# Designing a nanobody against a sliding clamp protein

The target was a DNA polymerase III beta sliding clamp C-terminal domain-containing protein from Cyanophyceae.

Target sequence: MIPKQSETSFSIDRLCLLSAIERVALLSAKESRMVKISIGQKNLTVSTEGKDIGSGKESVEIESLEGEPMDLAFNIKYLTDILRTTGSSKVCFLANKPLSPVIVRPDGAEKTIFLVVPMQPRA

Starting nanobody, numbered sequentially along the chain: QVQLVESGGGLVQAGGSLRLSCAVSGRTLSTYNIGWFRQAPGKEREFVAGISGGGGLAYVADSAKGRFTISRDNAKNSVYLQMDSLKPEDTALYYCAAIRARPYAITMDSGAYAYWGQGTQVTVSS

Predicted starting complex, target first:
């Protein structure tokens, strides 16, 4: 169900985000199933759960932040599958409350909407 | 073979409500994503709302956001489109359509849907 409340949304380069997620996962040298995304005004930060100093943490520029900054967590495989599947150069994330489905909308003429349920991070 | 039958259309005054039903037979509803589309005379077929199989994740097009709700009842093998605050612009022939389920995705591309109902007319008078 898609809430009617105000939304947090932003646009981001698809391949930049995908590469950041893959890099953070690889550099952490752990079998993490979760990626944390901390959304700021002009950038978001990608990290894995239980991340140490600097290693496995990357920042990616975002565009058109609307609404409030927030933190989200996703299953790495689900999110990377979505990002690999669309062919668009950019994607828009639309999020409302924590743990509500997040819409990932490809930019341009693509007519498929992706929905991914956020995970609840342990700490 | 999947068969889809729409019902619940009719004439309603602006501001009113209708509930459309899409009865699915031949196969289990949970293995399909169901989309509602509409086509007004002289216009292209337009996506209205979709609901994923299994998980029941739903998306409503921006033109109907806040006014329409899509839901499913697996026991009755049916999908519903609740239409509130209807406007004359909602006047159209409404179709339900089915495509094999994808857990993360709802497509708005009518050409991707394999199975279609015959449609139910919704007419909203001003």
């Amino acid at each position: 169900m898609i809430p009617k409340q105000s939304e947090t949304s932003f646009s981001i380069d698809r391949l930049c985000l995908l590469s950041a997620i893959e890099r953070v996962a690889l550099l952490s040298a752990k079998e993490s199933r979760m990626v944390k995304i901390s959304i700021g005004q002009k950038n978001l930060t990608v990290s894995t759960e239980g991340k140490d100093i600097g290693s496995g943490k990357e920042s990616v520029e975002i565009e058109s932040l609307e609404g409030e900054p927030m933190d989200l967590a996703f299953n790495i495989k689900y999110l990377t599958d979505i990002l690999r599947t669309t062919g668009s150069s950019k994607v828009c994330f639309l999020a409302n409350k924590p743990l509500s489905p997040v819409i990932v909308r490809p930019d341009g003429a693509e007519k498929t909407i992706f929905l991914v349920v956020p995970m609840q991070p342990r700490a | 073979q999947v068969q889809l039958v729409e019902s619940g259309g009719g004439l309603v005054q602006a501001g009113g409500s209708l509930r459309l039903s899409c009865a699915v037979s031949g196969r289990t509803l949970s293995t399909y994503n169901i989309g509602w589309f509409r086509q007004a005379p002289g216009k292209e077929r337009e996506f209205v709302a979709g609901i994923s199989g299994g998980g029941g994740l739903a998306y409503v097009a921006d033109s109907a956001k806040g006014r329409f709700t899509i839901s499913r009842d697996n026991a009755k093998n049916s999908v519903y489109l609740q239409m509130d605050s209807l406007k004359p612009e909602d006047t159209a022939l409404y179709y339900c359509a089915a495509i094999r389920a994808r857990p993360y995705a709802i497509t708005m591309d009518s050409g991707a849907y394999a199975y279609w109902g015959q449609g139910t007319q919704v007419t909203v008078s001003s």

All structures and outcomes here were computed, and none was measured.

## 1. I106L

The binder's I106, in CDR3, formed a backbone hydrogen bond with target I113 and rested against target L115. With I106L, predicted binding was reduced, and the starting sequence remained the working design. The variant had no reliable pose. Leucine matches isoleucine in size, so the position of the branch may have mattered.

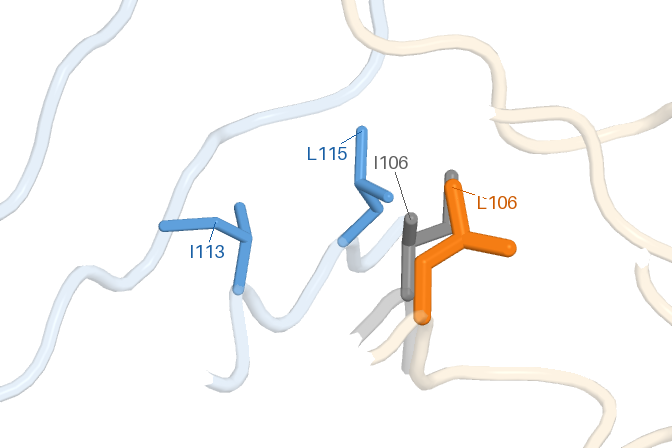
I106L overlaid on the earlier pose near target I113 and L115, with the old side chain gray, the new one orange and target residues blue. Throughout, dashed lines are the polar contacts of just the one model drawn; a bond that most other predictions lack is treated as absent in the text.

## 2. Y104F and T107E

In CDR3, Y104 lay against the target's helical residues Y78 and I82 and paired its backbone with target L115. T107 touched target T112 and hydrogen-bonded to the backbone of target K111. The double variant was predicted to bind better and became the working design. F104 kept the tyrosine's contacts, while E107 hydrogen-bonded to target T112. Shedding a hydroxyl may have suited the hydrophobic surroundings of position 104, but neither change was tested alone.

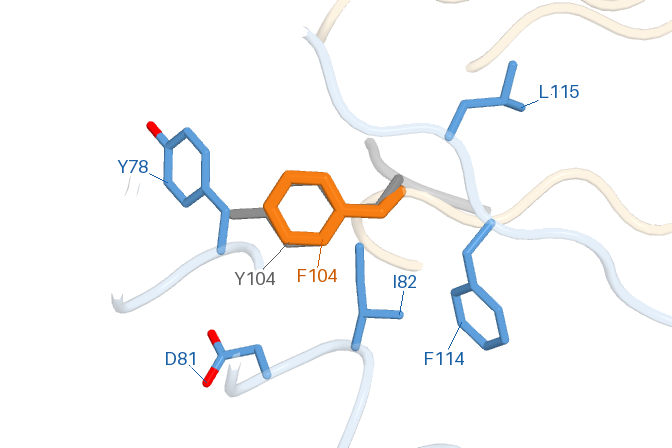
Y104F beside target Y78, D81, I82, F114 and L115.

## 3. I106T

The binder's I106 now leaned on both I113 and L115 of the target. I106T scored far below the working design and was dropped. No dependable pose emerged. Threonine branches as isoleucine does, but it is smaller and polar, and probably covered these hydrophobic residues poorly.

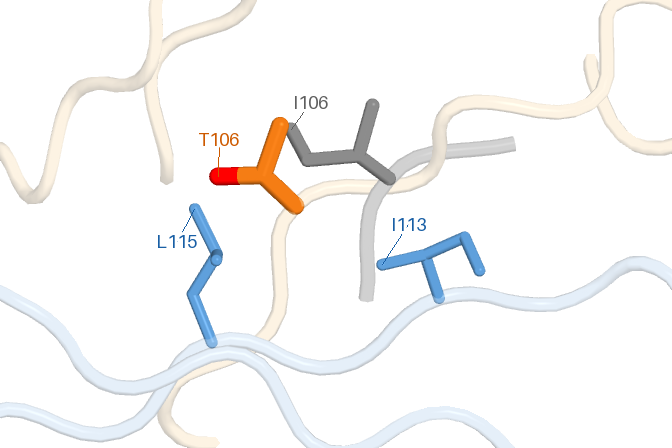
I106T near target I113 and L115.

## 4. L57W

L57, in CDR2, sat against target P101 and L115. Predicted binding was much weaker with L57W, so leucine stayed. The variant could not be placed with confidence; the indole may have been too bulky for this spot.

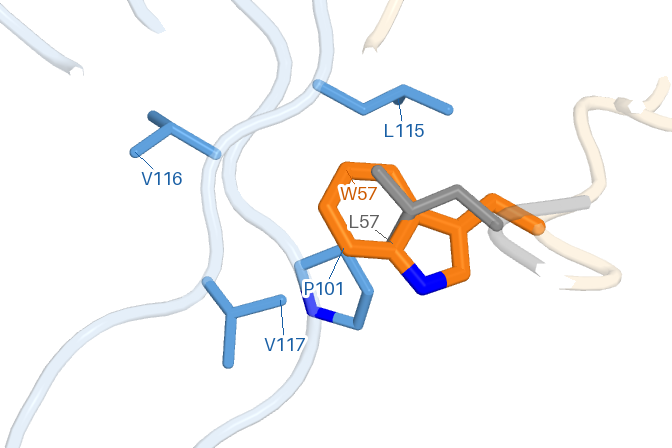
L57W beside target P101, L115, V116 and V117.

## 5. M108L

M108, in CDR3, made a backbone hydrogen bond to target K111 and touched target I113. M108L outperformed the working design in silico and was adopted. Leucine kept both interactions and also nestled against K111. Its compact, less flexible side chain plausibly fitted more snugly between these target residues.

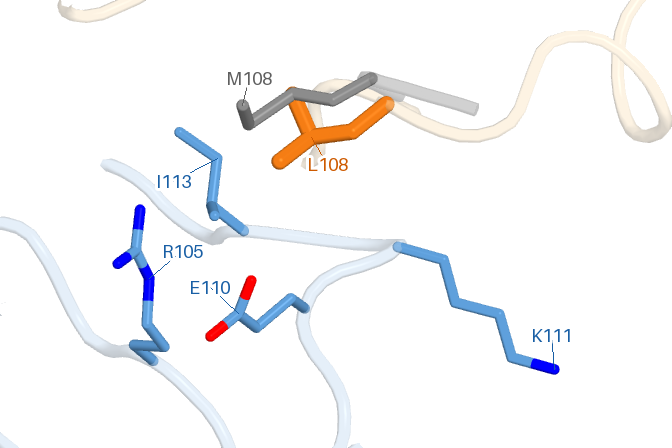
M108L among target R105, E110, K111 and I113.

## 6. A105L

The methyl group of A105, in CDR3, touched target F114. With A105L, predicted binding was greatly reduced, and the change was set aside. The pose was too uncertain to reveal why this sequence fared badly with the larger side chain.

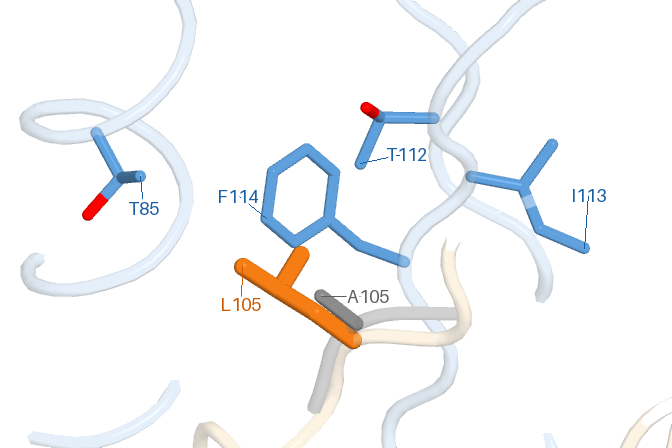
A105L overlaid on the earlier pose near target T85, T112, I113 and F114.

## 7. R102Q and A105P

R102, in CDR3, only grazed target T85, T112 and F114, while A105 rested on F114. The variant with R102Q and A105P was predicted to bind far worse and was discarded. It lacked a trustworthy pose. Proline may have distorted the stretch of backbone that paired with the target, although the loss of arginine could also have contributed.

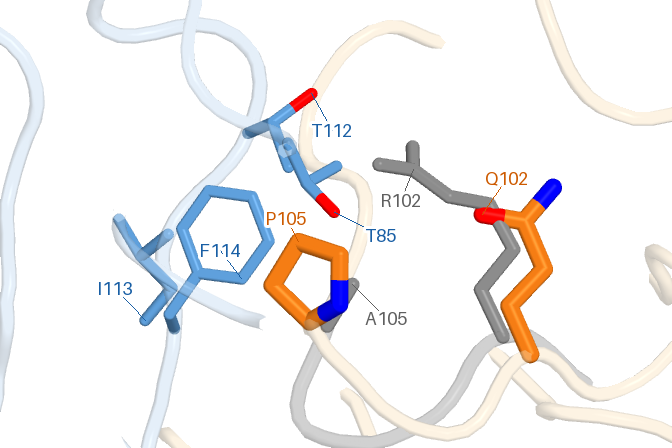
R102Q and A105P overlaid on the earlier pose near target T85, T112, I113 and F114.

## 8. S52L

S52, in CDR2, had no lasting contact with the target. S52L improved predicted binding and joined the working design. Leucine made no steady contact either, but the binder's L57 gained target V117, and its I106 packed against target I113. The effect was probably indirect, perhaps through support for the neighboring binding loops.

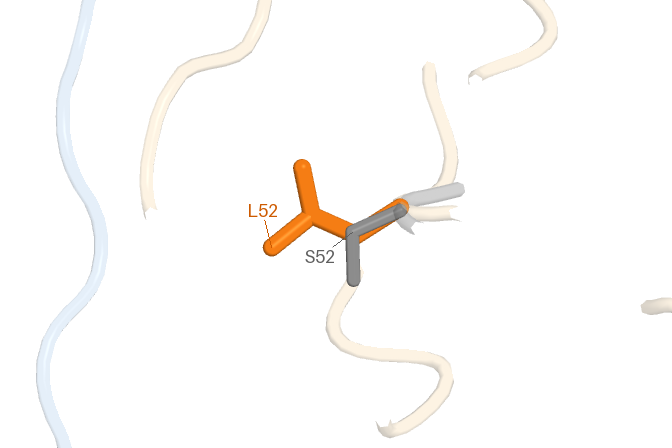
S52L, with no target residue close enough to be drawn.

## 9. L108W

The binder's L108 lay against target K111 and I113, with its backbone bonded to K111. L108W underperformed badly in silico and was not kept. No convincing pose was found. A site that accepted methionine and leucine may have lacked room for a rigid double ring.

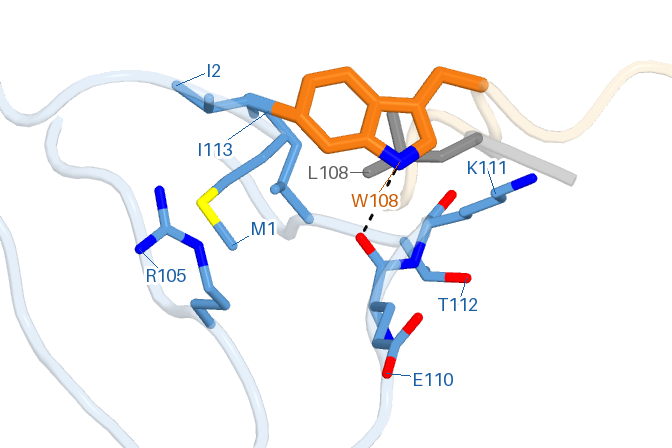
L108W near target M1, I2, R105, K111, T112 and I113.

## 10. F104L

The binder's F104 covered target Y78 and I82 and shared a backbone hydrogen bond with target L115. Predicted binding was weaker with F104L, so phenylalanine remained. Leucine reached the same partners, and the contacts alone did not explain the loss. A flat aromatic ring may have covered them more fully.

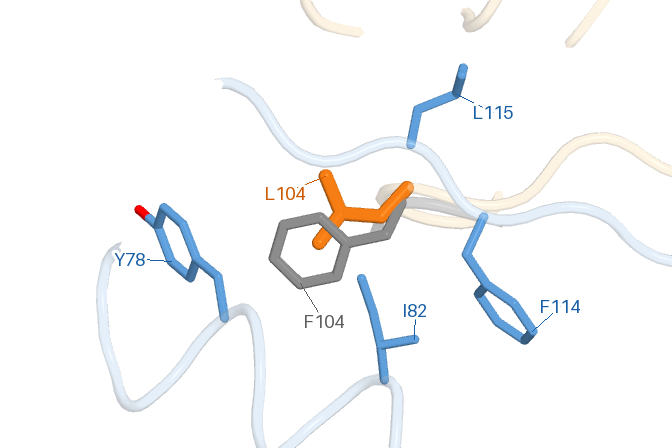
F104L beside target Y78, I82, F114 and L115.

## 11. L57V

The binder's L57 spanned target P101, L115 and V117. L57V scored far below the working design and was rejected. Valine still met P101 and L115 but lost V117, and the binder's I106 stopped packing against target I113. The side chain was probably too short to fill the patch.

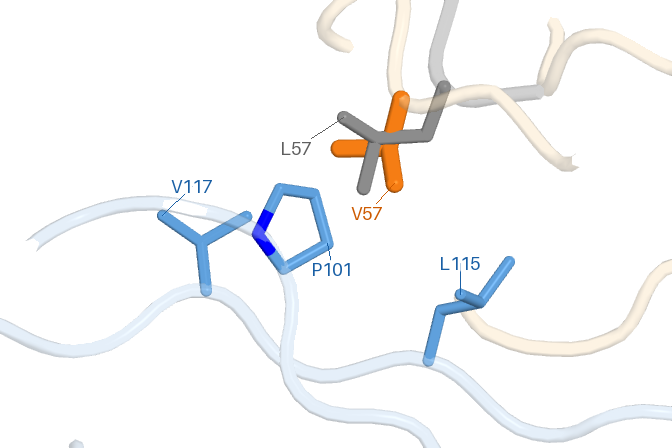
L57V beside target P101, L115 and V117.

## 12. I106Y

The binder's I106 packed against target I113 and L115 and paired its backbone with I113. I106Y was predicted to bind much worse, and isoleucine was retained. Tyrosine preserved these contacts, which therefore offered no explanation. Together with the leucine and threonine results, this suggested a need for isoleucine's particular shape.

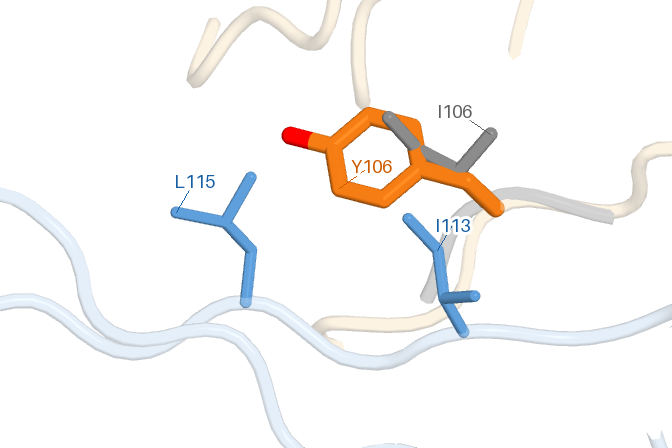
I106Y beside target I113 and L115.

## 13. A105L and I106A

The binder's A105 touched target F114, and its I106 touched target I113 and L115. With A105L and I106A together, predicted binding was sharply reduced, and neither was carried forward. L105 reached target T112 as well as F114, but A106 lost L115. The binder's Y59 shifted from target I103 and I113 to L115, and its L108 lost I113. Trimming residue 106 may have left a gap that unsettled its neighbors, though this variant could not separate the two changes.

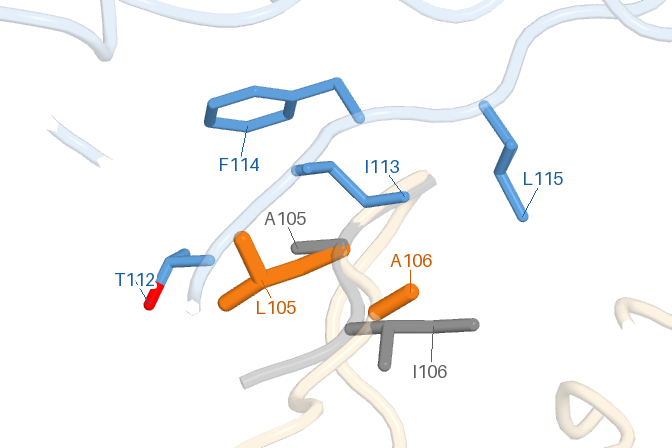
A105L and I106A near target T112, I113, F114 and L115.

## 14. L57F

The binder's L57 bridged target P101, L115 and V117. L57F underperformed by a wide margin in silico, leaving the working design as it was. Phenylalanine held only P101. The binder's L52 picked up target L115, while its I106 lost its packing on target I113. Since valine and both aromatic replacements had scored poorly, this patch appeared to select for leucine's size and shape.

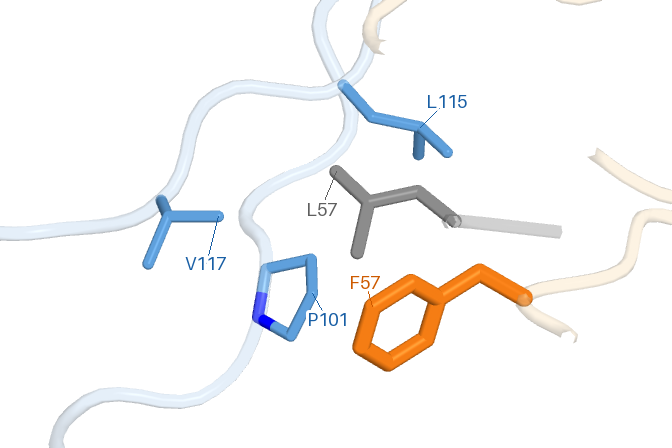
L57F near target P101, L115 and V117.

## 15. F104I

The binder's F104 rested on target Y78 and I82, its backbone bonded to target L115. Predicted binding was far weaker with F104I, which was dropped. Isoleucine kept the hydrogen bond and I82 but exchanged Y78 for target F114. Neither aliphatic replacement matched the ring, and isoleucine's failure to reach Y78 may explain its larger loss.

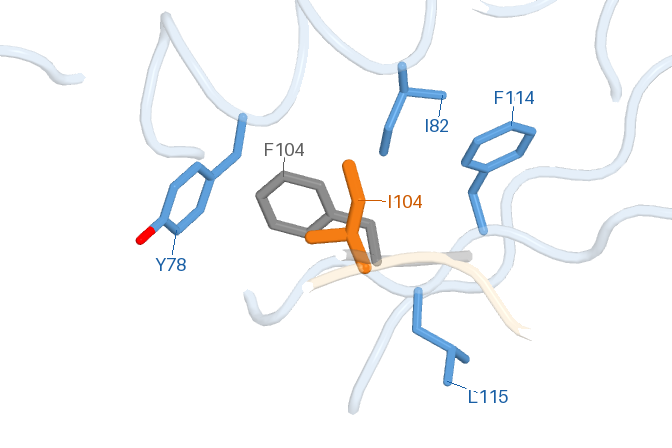
F104I among target Y78, I82, F114 and L115.

## 16. A105L

A105L was tried alone again, now in a binder carrying L52, where A105 still touched target F114. The variant scored above the working design and replaced it. L105 packed against target T112 and F114, and the binder's L108 also gained T112, while its E107 lost both its hydrogen bond and its packing there. Added nonpolar contact plausibly outweighed that loss.

Only S52L distinguished this sequence from variant 6, so the benefit seemed to depend on that change, for reasons the contacts left unclear. The result also pointed to I106A as the liability in variant 13.

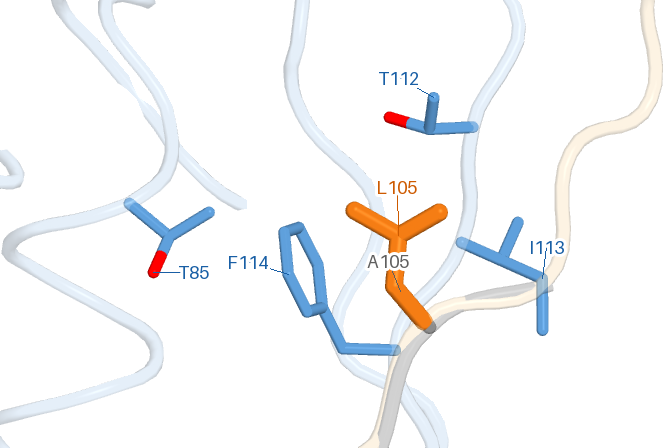
A105L beside target T85, T112, I113 and F114.

## 17. L108M

The binder's L108 now touched target K111, T112 and I113. The reversion L108M was predicted to bind worse, so leucine stayed. Methionine kept its packing and backbone bond with K111 but lost T112 and I113, and the binder's Y59 lost its hydrogen bond to target R105. As in variant 5, leucine appeared to fill the site better.

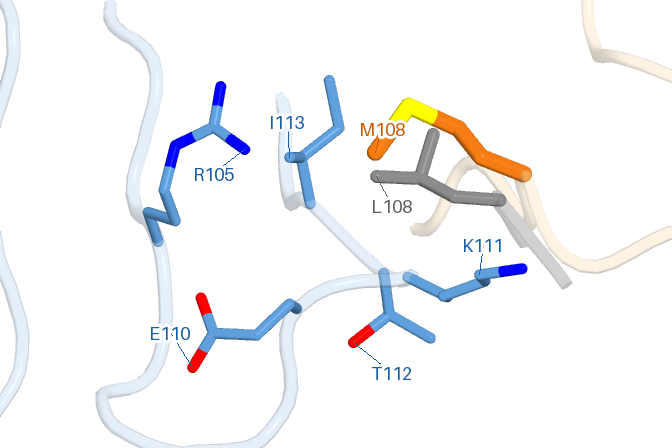
L108M among target R105, E110, K111, T112 and I113.

## 18. I99V

I99, in CDR3, made no persistent contact with the target. Predicted binding was essentially unchanged by I99V, and the change was not adopted. Valine also stayed clear of the target, which probably explained why removing a carbon mattered so little.

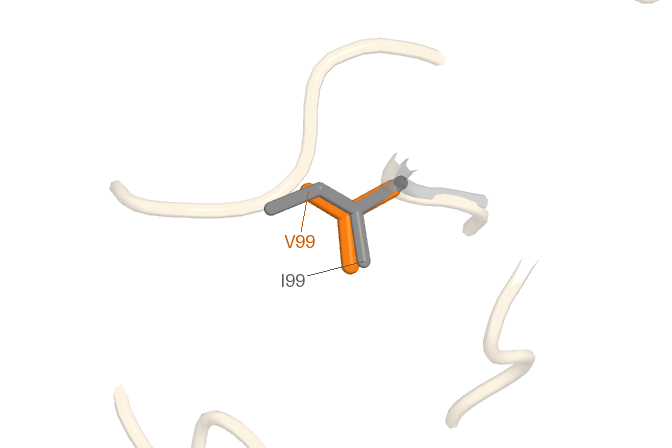
I99V, with no target residue near enough to be shown.

## The resulting design

The best design was variant 16, carrying S52L, Y104F, A105L, T107E and M108L. It was predicted to bind far better than the starting nanobody, with a confidently modelled interface.

Final sequence: QVQLVESGGGLVQAGGSLRLSCAVSGRTLSTYNIGWFRQAPGKEREFVAGILGGGGLAYVADSAKGRFTISRDNAKNSVYLQMDSLKPEDTALYYCAAIRARPFLIELDSGAYAYWGQGTQVTVSS

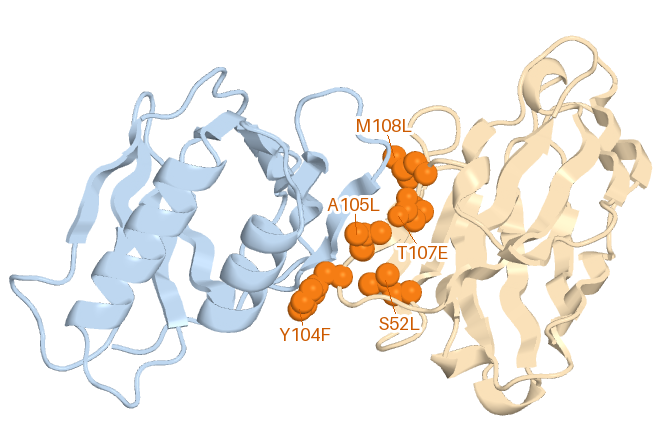
The whole final complex, with the target pale blue, the binder pale orange and side chains that differ from the start as orange spheres.

## What this target wants

The predictions favored a CDR3 that ran along target residues 111 to 115, with binder positions 104, 106 and 108 making backbone hydrogen bonds to target L115, I113 and K111, respectively. Around that pairing, they favored closely fitted hydrophobic side chains: an aromatic ring at 104 against target Y78, I82 and F114, isoleucine at 106 against target I113 and L115, and leucine at 108 against target K111, T112 and I113. Leucine at 105 covered target T112 and F114, but helped only with leucine at 52, which itself made no steady target contact.

In CDR2, the preferred residue at 57 was leucine, spanning target P101, L115 and V117. The binder's Y59 lay on target I103 and I113 and hydrogen-bonded to target R105, and its D109 touched target K111, though neither was varied.

The predictions argued against aromatic residues at binder positions 57, 106 and 108, smaller residues at 57 and 106, aliphatic residues at 104, and possibly proline at 105. Hydrophobicity alone was not enough, since even exchanging isoleucine for leucine at 106 weakened predicted binding.